# Mutating a minibinder against a PepSY domain-containing protein

The target was a PepSY domain-containing protein from Mucilaginibacter.

Target sequence: MEADPYKPIFECTLKEMEDRLRPVIEKVEAENLKAGFYNIYHYGNSKNMFVHQYADHRELVCVNAATGEIVVVNANF

Starting binder: SSIFEDIIDIIENEDPDDVLDEVEEYMEELVFLGVPIRDVVKIILRLIVKLGKSKAGRKGMRKLFKKFKKLFKKAGQHSAAKMAEVFLELMDQN

Modelled complex:
């Protein structure tokens, strides 16, 4: 019983909150892909490169922090 | 350091009275970064740990999370906006 879904969140330890949220995060990610959107993940330790994960493919992108412009570096990696 | 790392440093090291205003100042840059949903969750959990014991902190966080939801939706970052909504619901269950 490491997580109690009925315990008020303000009474949870950080670990209890993380455990409680793990399935929620996974569901949100899955629903986002089903809707045709991508999920964002880190690319190693890069500060400006990310993975855009779609249901059936992924892209390596570079984000310009000053403008928010996204450039696809590798569309099929 | 990244904008994400700067936000975490603010939450962990700044005076609680200043934390929400400073995080709010970085909010527009969060939108431009297009951050992973797990980074958004980490920021929110750290705010809850830092500020969740006081009524003023809880009230301020609700206002901030409503702003996050709107900004992420407008930017098309639907999973991040959904996570902000999840936390608003969790905070209201008490």
């Amino acid at each position: 019983m490491e997580a109690d879904p009925y315990k008020p969140i303000f009474e949870c330890t950080l670990k209890e909150m993380e455990d409680r949220l793990r399935p929620v995060i996974e569901k949100v990610e899955a629903e986002n892909l089903k809707a045709g959107f991508y999920n964002i993940y880190h690319y190693g330790n890069s500060k400006n490169m990310f993975v855009h994960q779609y249901a059936d493919h992924r892209e390596l992108v570079c984000v310009n922090a000053a403008t928010g412009e996204i450039v696809v570096v590798n569309a099929n990696f | 350091s990244s904008i994400f790392e700067d936000i975490i440093d603010i939450i962990e090291n700044e005076d609680p009275d200043d934390v929400l205003d400073e995080v709010e100042e970085y909010m527009e840059e969060l939108v431009f970064l297009g951050v992973p949903i797990r980074d958004v969750v980490k920021i929110i959990l750290r705010l809850i740990v830092k500020l969740g014991k006081s009524k003023a902190g809880r009230k301020g966080m609700r206002k901030l999370f409503k702003k996050f939801k709107k900004l992420f939706k407008k930017a098309g970052q639907h999973s991040a906006a959904k996570m902000a909504e999840v936390f608003l619901e969790l905070m209201d269950q008490n």

All structures, and all verdicts on whether a mutation helped, hurt or left binding alone, came from computation rather than measurement.

## Ile37Asn + Arg58Lys

In the binder, Ile37 of helix 3 lay against target Ile25, Val28 and Glu29, and Arg58 of helix 4 against target Phe10. The double mutant ranked far below the start, which remained the working design. Lys58 still met target Phe10, but Asn37 only grazed target Ile40. A polar amide probably suited the nonpolar patch poorly, though neither mutation was tested alone.

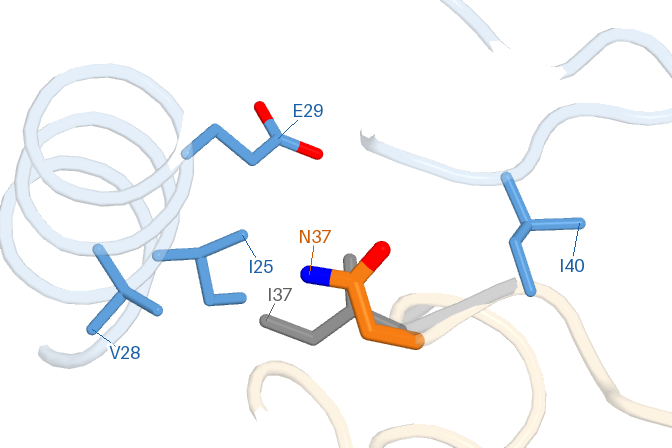
Ile37Asn, with the old side chain gray, the new one orange, and target Ile25, Val28, Glu29 and Ile40 blue. Dashes in these pictures mark polar contacts in a single prediction; some don't hold up in repeat predictions, and the text doesn't count them.

## Gly34Asn + Asn94Asp

Binder loop residue Gly34 brushed target Ile40, while the terminal Asn94 rested on target Pro8. Predicted affinity hardly moved. Asn34 reached target Ile40, Phe50 and Val63 and hydrogen-bonded to His52, and Asp94 added target Phe10. The cost of stripping water from polar groups may have offset these gains.

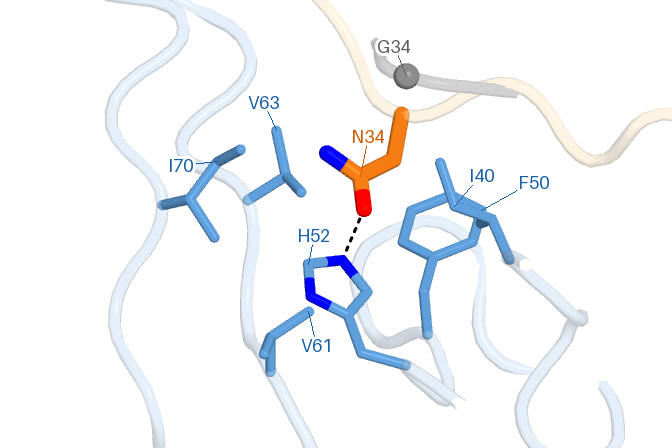
Gly34Asn with target Ile40, Phe50, His52 and Val63.

## His78Lys + Phe87Tyr

On binder helix 5, His78 touched target Phe37, and Phe87 touched target Ile9 and Leu21. The predicted effect was strongly negative. Lys78 found no lasting partner, Tyr87 kept only target Leu21, and binder Ile37 slipped off target Ile25 and Val28. Either losing the histidine ring or putting a hydroxyl among hydrocarbons could have been responsible.

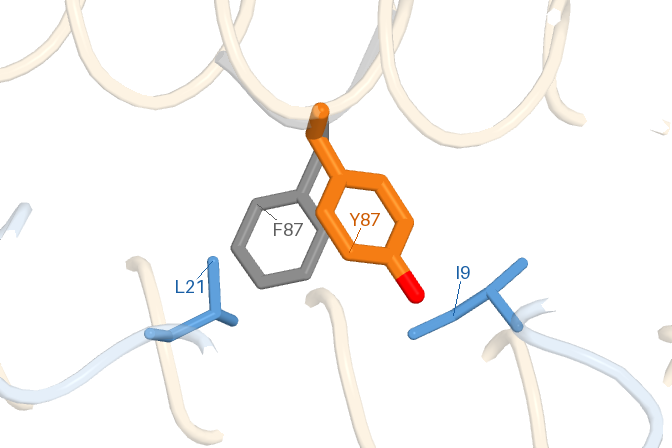
Phe87Tyr with target Ile9 and Leu21.

## Val23Ile + Asn94Gln

Val23, in binder helix 2, had no stable target contact, and Asn94 lay on target Pro8. This design ranked about level with the working design. Ile23 stayed out of the interface, Gln94 moved to target Phe10, and binder Gln93 hydrogen-bonded to target Arg20, suggesting that the tail could rearrange with little consequence.

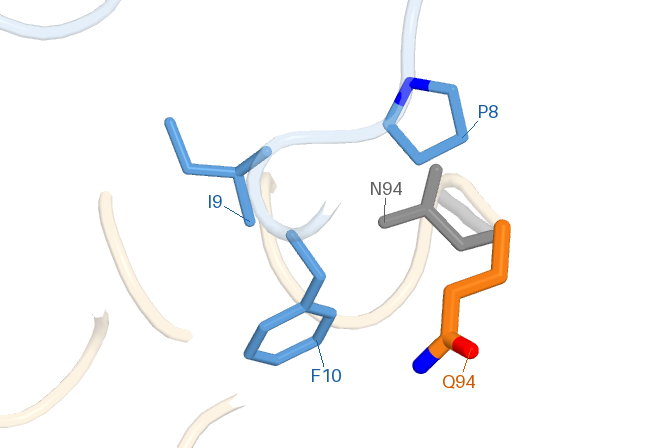
Asn94Gln with target Pro8, Ile9 and Phe10.

## Arg58Ile

Binder Arg58 leaned on target Phe10, and replacing it with isoleucine left predicted affinity essentially unchanged. Ile58 met the same ring, so the charge appeared dispensable. That tolerance also cast suspicion on Ile37Asn in the first design.

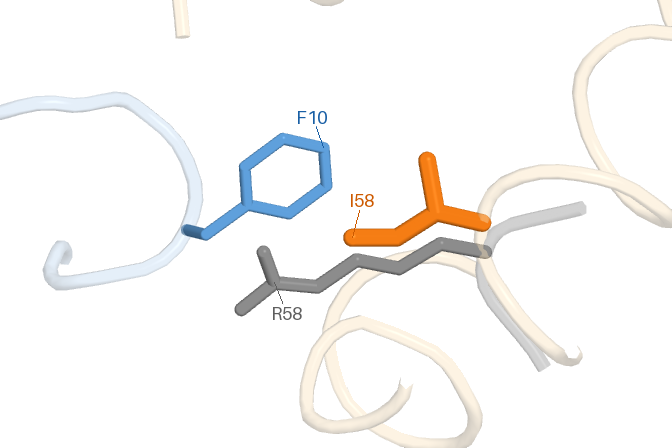
Arg58Ile beside target Phe10.

## Ile37Val + Leu45Glu

Along binder helix 3, Ile37 contacted target Ile25, Val28 and Glu29, while Leu45 covered target Leu14, Met17, Glu18 and Leu21. Predicted affinity increased, and this became the working design.

Val37 retained only target Glu29, and Glu45 lay against target Met17, close to the like charge of Glu18. These contacts did not explain the gain. The binder may have settled differently, since its Ile48 now reached target Ile9, its Met83 reached target Val24, and its Ser79 hydrogen-bonded to target Asn32. Neither mutation could be credited separately.

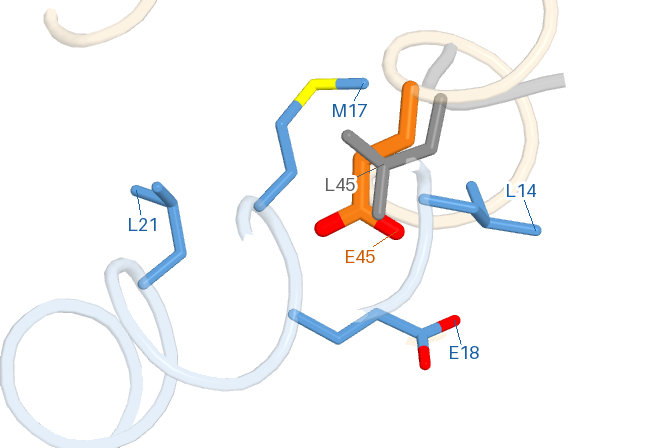
Leu45Glu with target Leu14, Met17, Glu18 and Leu21.

## Leu51Phe

Leu51, in binder helix 3, made no persistent contact with the target. The predicted effect of phenylalanine was neutral. The ring found no target partner either, which probably explained the indifference.

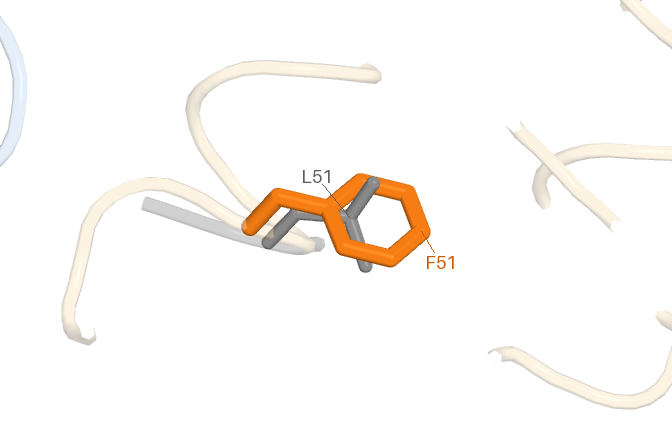
Leu51Phe, with no target residue near enough to draw.

## Pro36Ser + Val49Ile

The binder's loop residue Pro36 nestled against target strand residues Ile40, Tyr41, His42 and Phe50, and Val49 touched target Leu14. The pair ranked lower. Ser36 merely skimmed target Ile40 and His42, Ile49 shifted to target Thr13 and Met17, and binder Arg46 lost target Leu14. Losing proline's rigid, nonpolar ring was a plausible cause, but was not isolated.

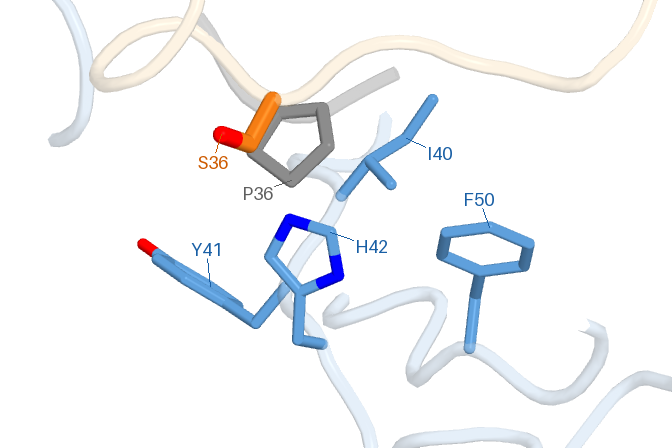
Pro36Ser with target Ile40, Tyr41, His42 and Phe50.

## Glu29Leu

The binder's own Glu29, in helix 2, had no regular partner on the target. With leucine there, the ranking held roughly steady. Leu29 did not engage the target either, so its hydrophobic surface apparently went unused.

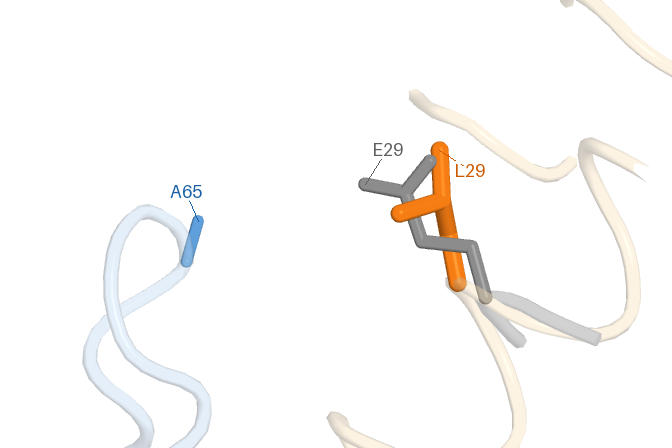
Binder Glu29Leu with target Ala65.

## Met83His

Met83, in binder helix 5, lay across Val24, Ile25 and Val28 of a target helix. Histidine sharply decreased predicted affinity. His83 lost target Val24, binder Val37 left target Glu29, and binder Ser79 lost its hydrogen bond to target Asn32. A stiff, polar ring probably fitted this aliphatic surface less well than flexible methionine.

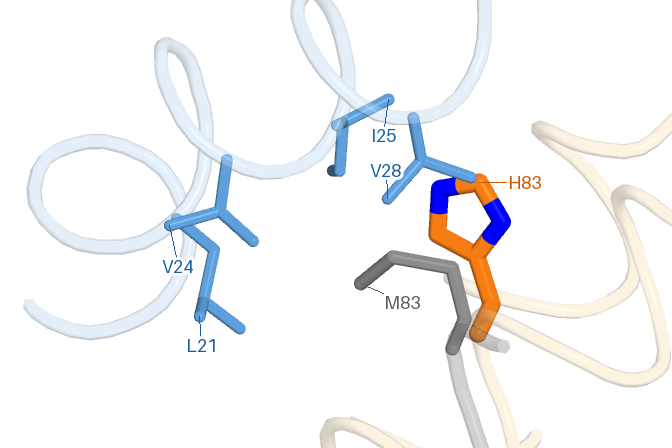
Met83His with target Leu21, Val24, Ile25 and Val28.

## Arg38Glu + Met91Leu

Binder Arg38 touched target Ile25 and formed a salt bridge with target Glu29, while Met91 just reached target Ile9. The design ranked much as before. Glu38 lost the bridge and only brushed target Ile25, and Leu91 grazed target Ile9 and Phe10. The bridge seemed to contribute little, as is common for ion pairs exposed to water.

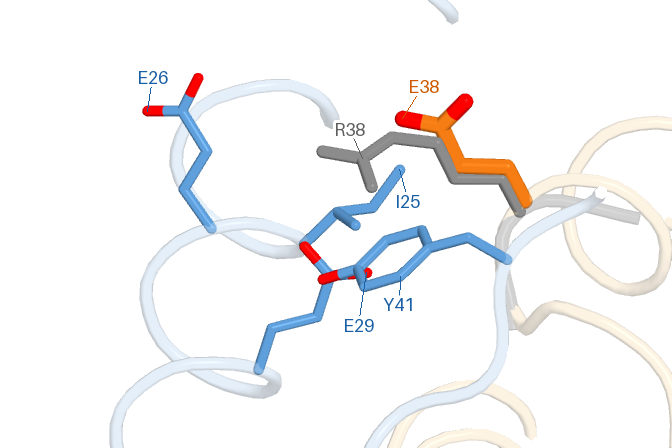
Arg38Glu with target Ile25, Glu26, Glu29 and Tyr41.

## Met83Tyr

Tyrosine replaced binder Met83 over target Val24, Ile25 and Val28. This ranked far lower. Tyr83 hydrogen-bonded to the backbone of target Ile25 but lost Val24, and binder Val37, His78 and Ser79 each gave up a target interaction. The bulky ring likely disturbed the surrounding fit by more than a hydrogen bond could repay.

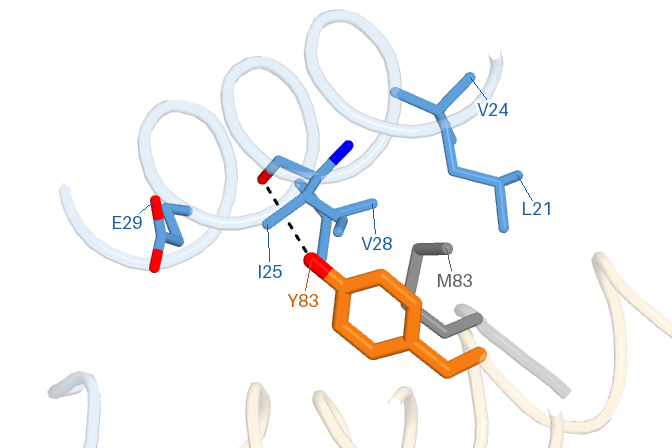
Met83Tyr with target Val24, Ile25, Val28 and Glu29.

## Lys82Glu

Binder Lys82 rested against target Val28. Reversing its charge had no appreciable predicted effect. Glu82 kept that contact, and binder Val35 picked up target Phe50. Position 82 presumably touched through the side chain's carbon stem, which both residues supplied.

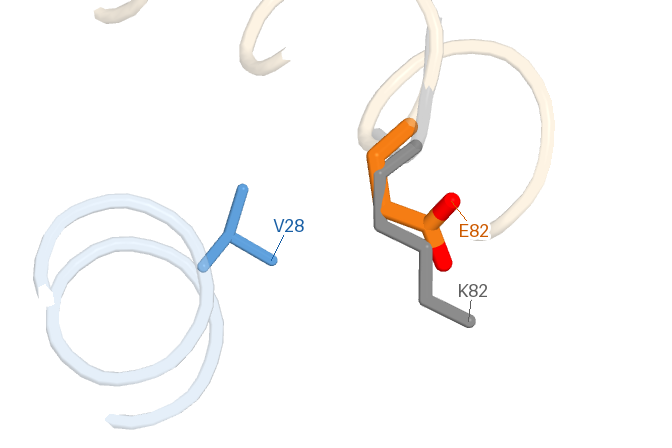
Lys82Glu beside target Val28.

## Leu33Ile + Val86Ile

Binder Leu33 contacted target Ala65, and Val86 contacted target Val24. Predicted affinity stayed about the same. Both contacts survived, and Ile33 added target Val63, suggesting room for similar aliphatic side chains at both sites.

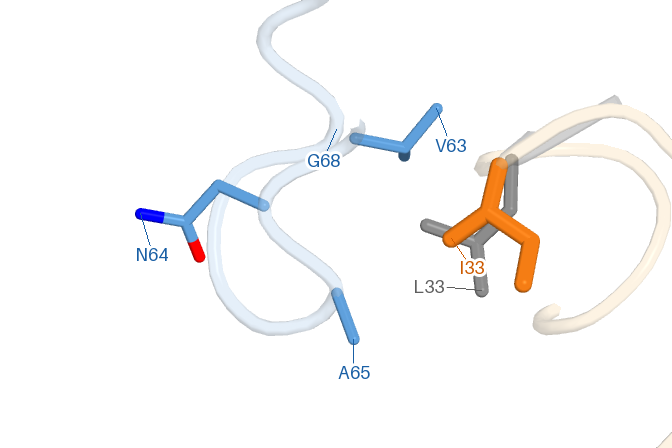
Leu33Ile with target Val63 and Ala65.

## Glu45Gln

Binder Glu45 sat on target Met17, near the negative charge of Glu18. Glutamine made little difference to the ranking. Gln45 touched both target residues without the charge conflict, implying that the repulsion had cost little and that an acid was not required.

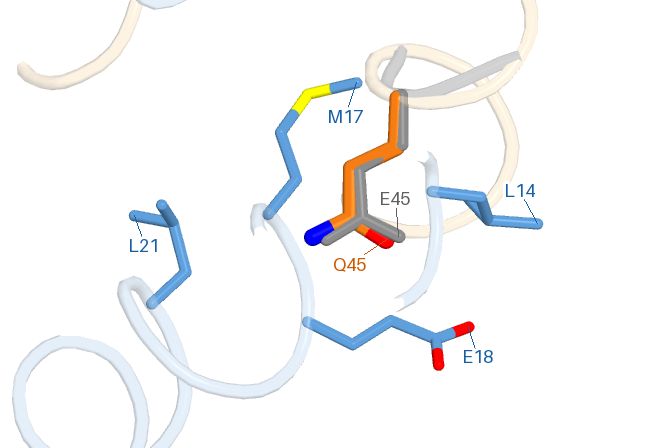
Glu45Gln with target Met17 and Glu18.

## Val49Leu + Met83Pro

Binder Val49 met target Leu14, while Met83 spanned target Val24, Ile25 and Val28. Predicted affinity fell steeply. Leu49 added target Met17, but Pro83 made no sustained contact, and binder Val37, Arg38 and His78 lost partners. Proline probably both vacated the patch and strained helix 5, although a contribution from Leu49 could not be excluded.

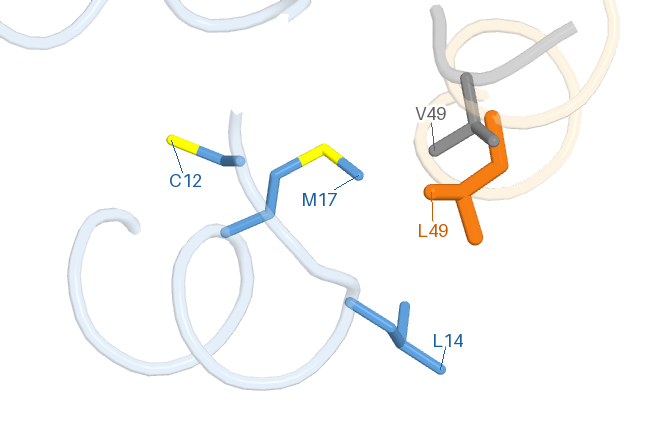
Val49Leu with target Cys12, Leu14 and Met17.

## Arg46Tyr + Met83Ser

Binder Arg46 lay along target Leu14, and Met83 on target Val24, Ile25 and Val28. Together the mutations had a large negative predicted effect. Tyr46 kept target Leu14, whereas Ser83 scarcely reached target Ile25. A new salt bridge from binder Lys42 to target Glu18 did not compensate. Given the earlier single mutations at 83, the small, polar serine was the likelier cause.

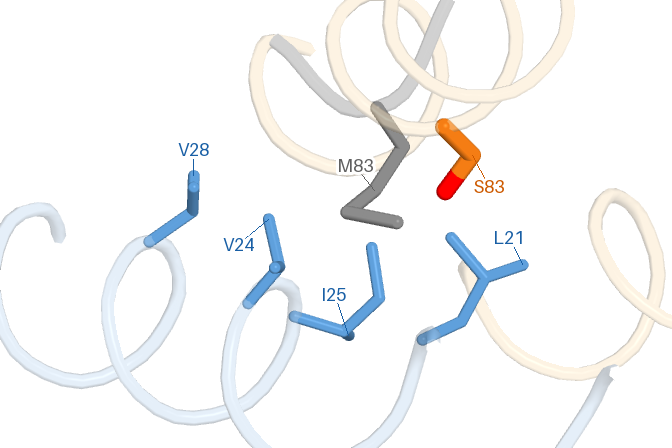
Met83Ser with target Leu21, Val24, Ile25 and Val28.

## Phe32Lys

Phe32, in binder helix 2, pressed against target Thr67 and Gly68. The lysine variant ranked higher and became the working design. Lys32 only skirted target Val63, Ala65, Ala66 and Gly68. Meanwhile, binder Leu33 gained target Phe50, and binder Asp39 lost its packing against target His42. A flexible, charged side chain may have suited this edge better and let Leu33 settle, though the contacts left the reason uncertain.

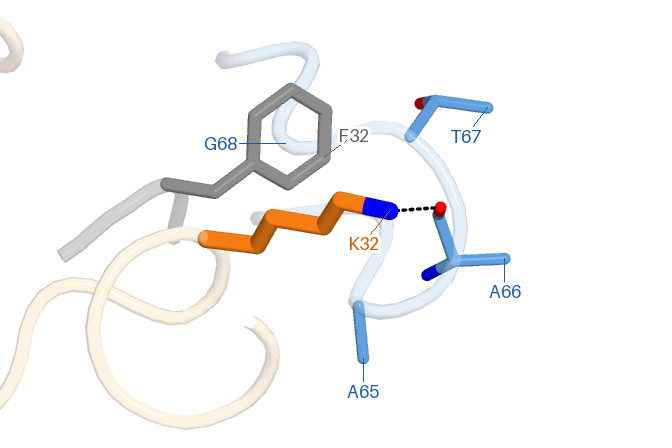
Phe32Lys with target Ala65, Ala66, Thr67 and Gly68.

## Met83Gln

Glutamine took the place of binder Met83 against target Val24, Ile25 and Val28. Predicted affinity decreased greatly. Gln83 made only glancing contact with those residues and target Leu21. Binder Pro36 also lost target Phe50, and binder Ser79 its hydrogen bond to target Asn32. Because glutamine resembles methionine in length and flexibility, polarity was the probable problem.

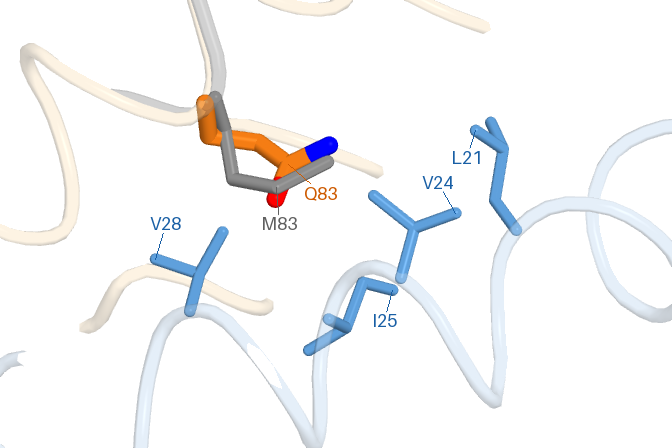
Met83Gln with target Leu21, Val24, Ile25 and Val28.

## Phe32Lys + Ile37Val + Leu45Glu

The best design carried these three mutations and ranked far above the start, with a confidently predicted interface.

Final binder: SSIFEDIIDIIENEDPDDVLDEVEEYMEELVKLGVPVRDVVKIIERLIVKLGKSKAGRKGMRKLFKKFKKLFKKAGQHSAAKMAEVFLELMDQN

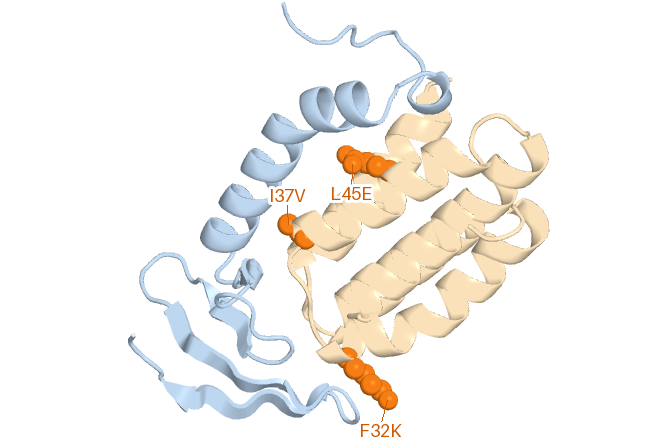
The final complex, with the target pale blue, the binder pale orange, and side chains that differ from the start as orange spheres.

The predictions favored a binder that covered the target's nonpolar helical surface, including Ile9, Phe10, Leu14, Met17, Leu21, Val24, Ile25 and Val28, mainly with helices 3 and 5. The clearest preference was for flexible, nonpolar methionine at binder position 83. Histidine, tyrosine and glutamine each ranked far lower, as did pairs containing proline or serine.

On the weaker evidence of paired mutations, the predictions also favored keeping binder Pro36 against the target's strands, valine or isoleucine at 37, His78 against target Phe37, and Phe87 against target Leu21. Lysine was preferred to phenylalanine at binder position 32, while glutamate and glutamine served about equally at 45.

Binder positions 38, 58, 82 and 94 tolerated changes of charge, and extra hydrogen bonds or salt bridges did not reliably raise predicted affinity. The changes to avoid, in these models, were those that put polar or poorly fitting side chains into the central hydrophobic contacts.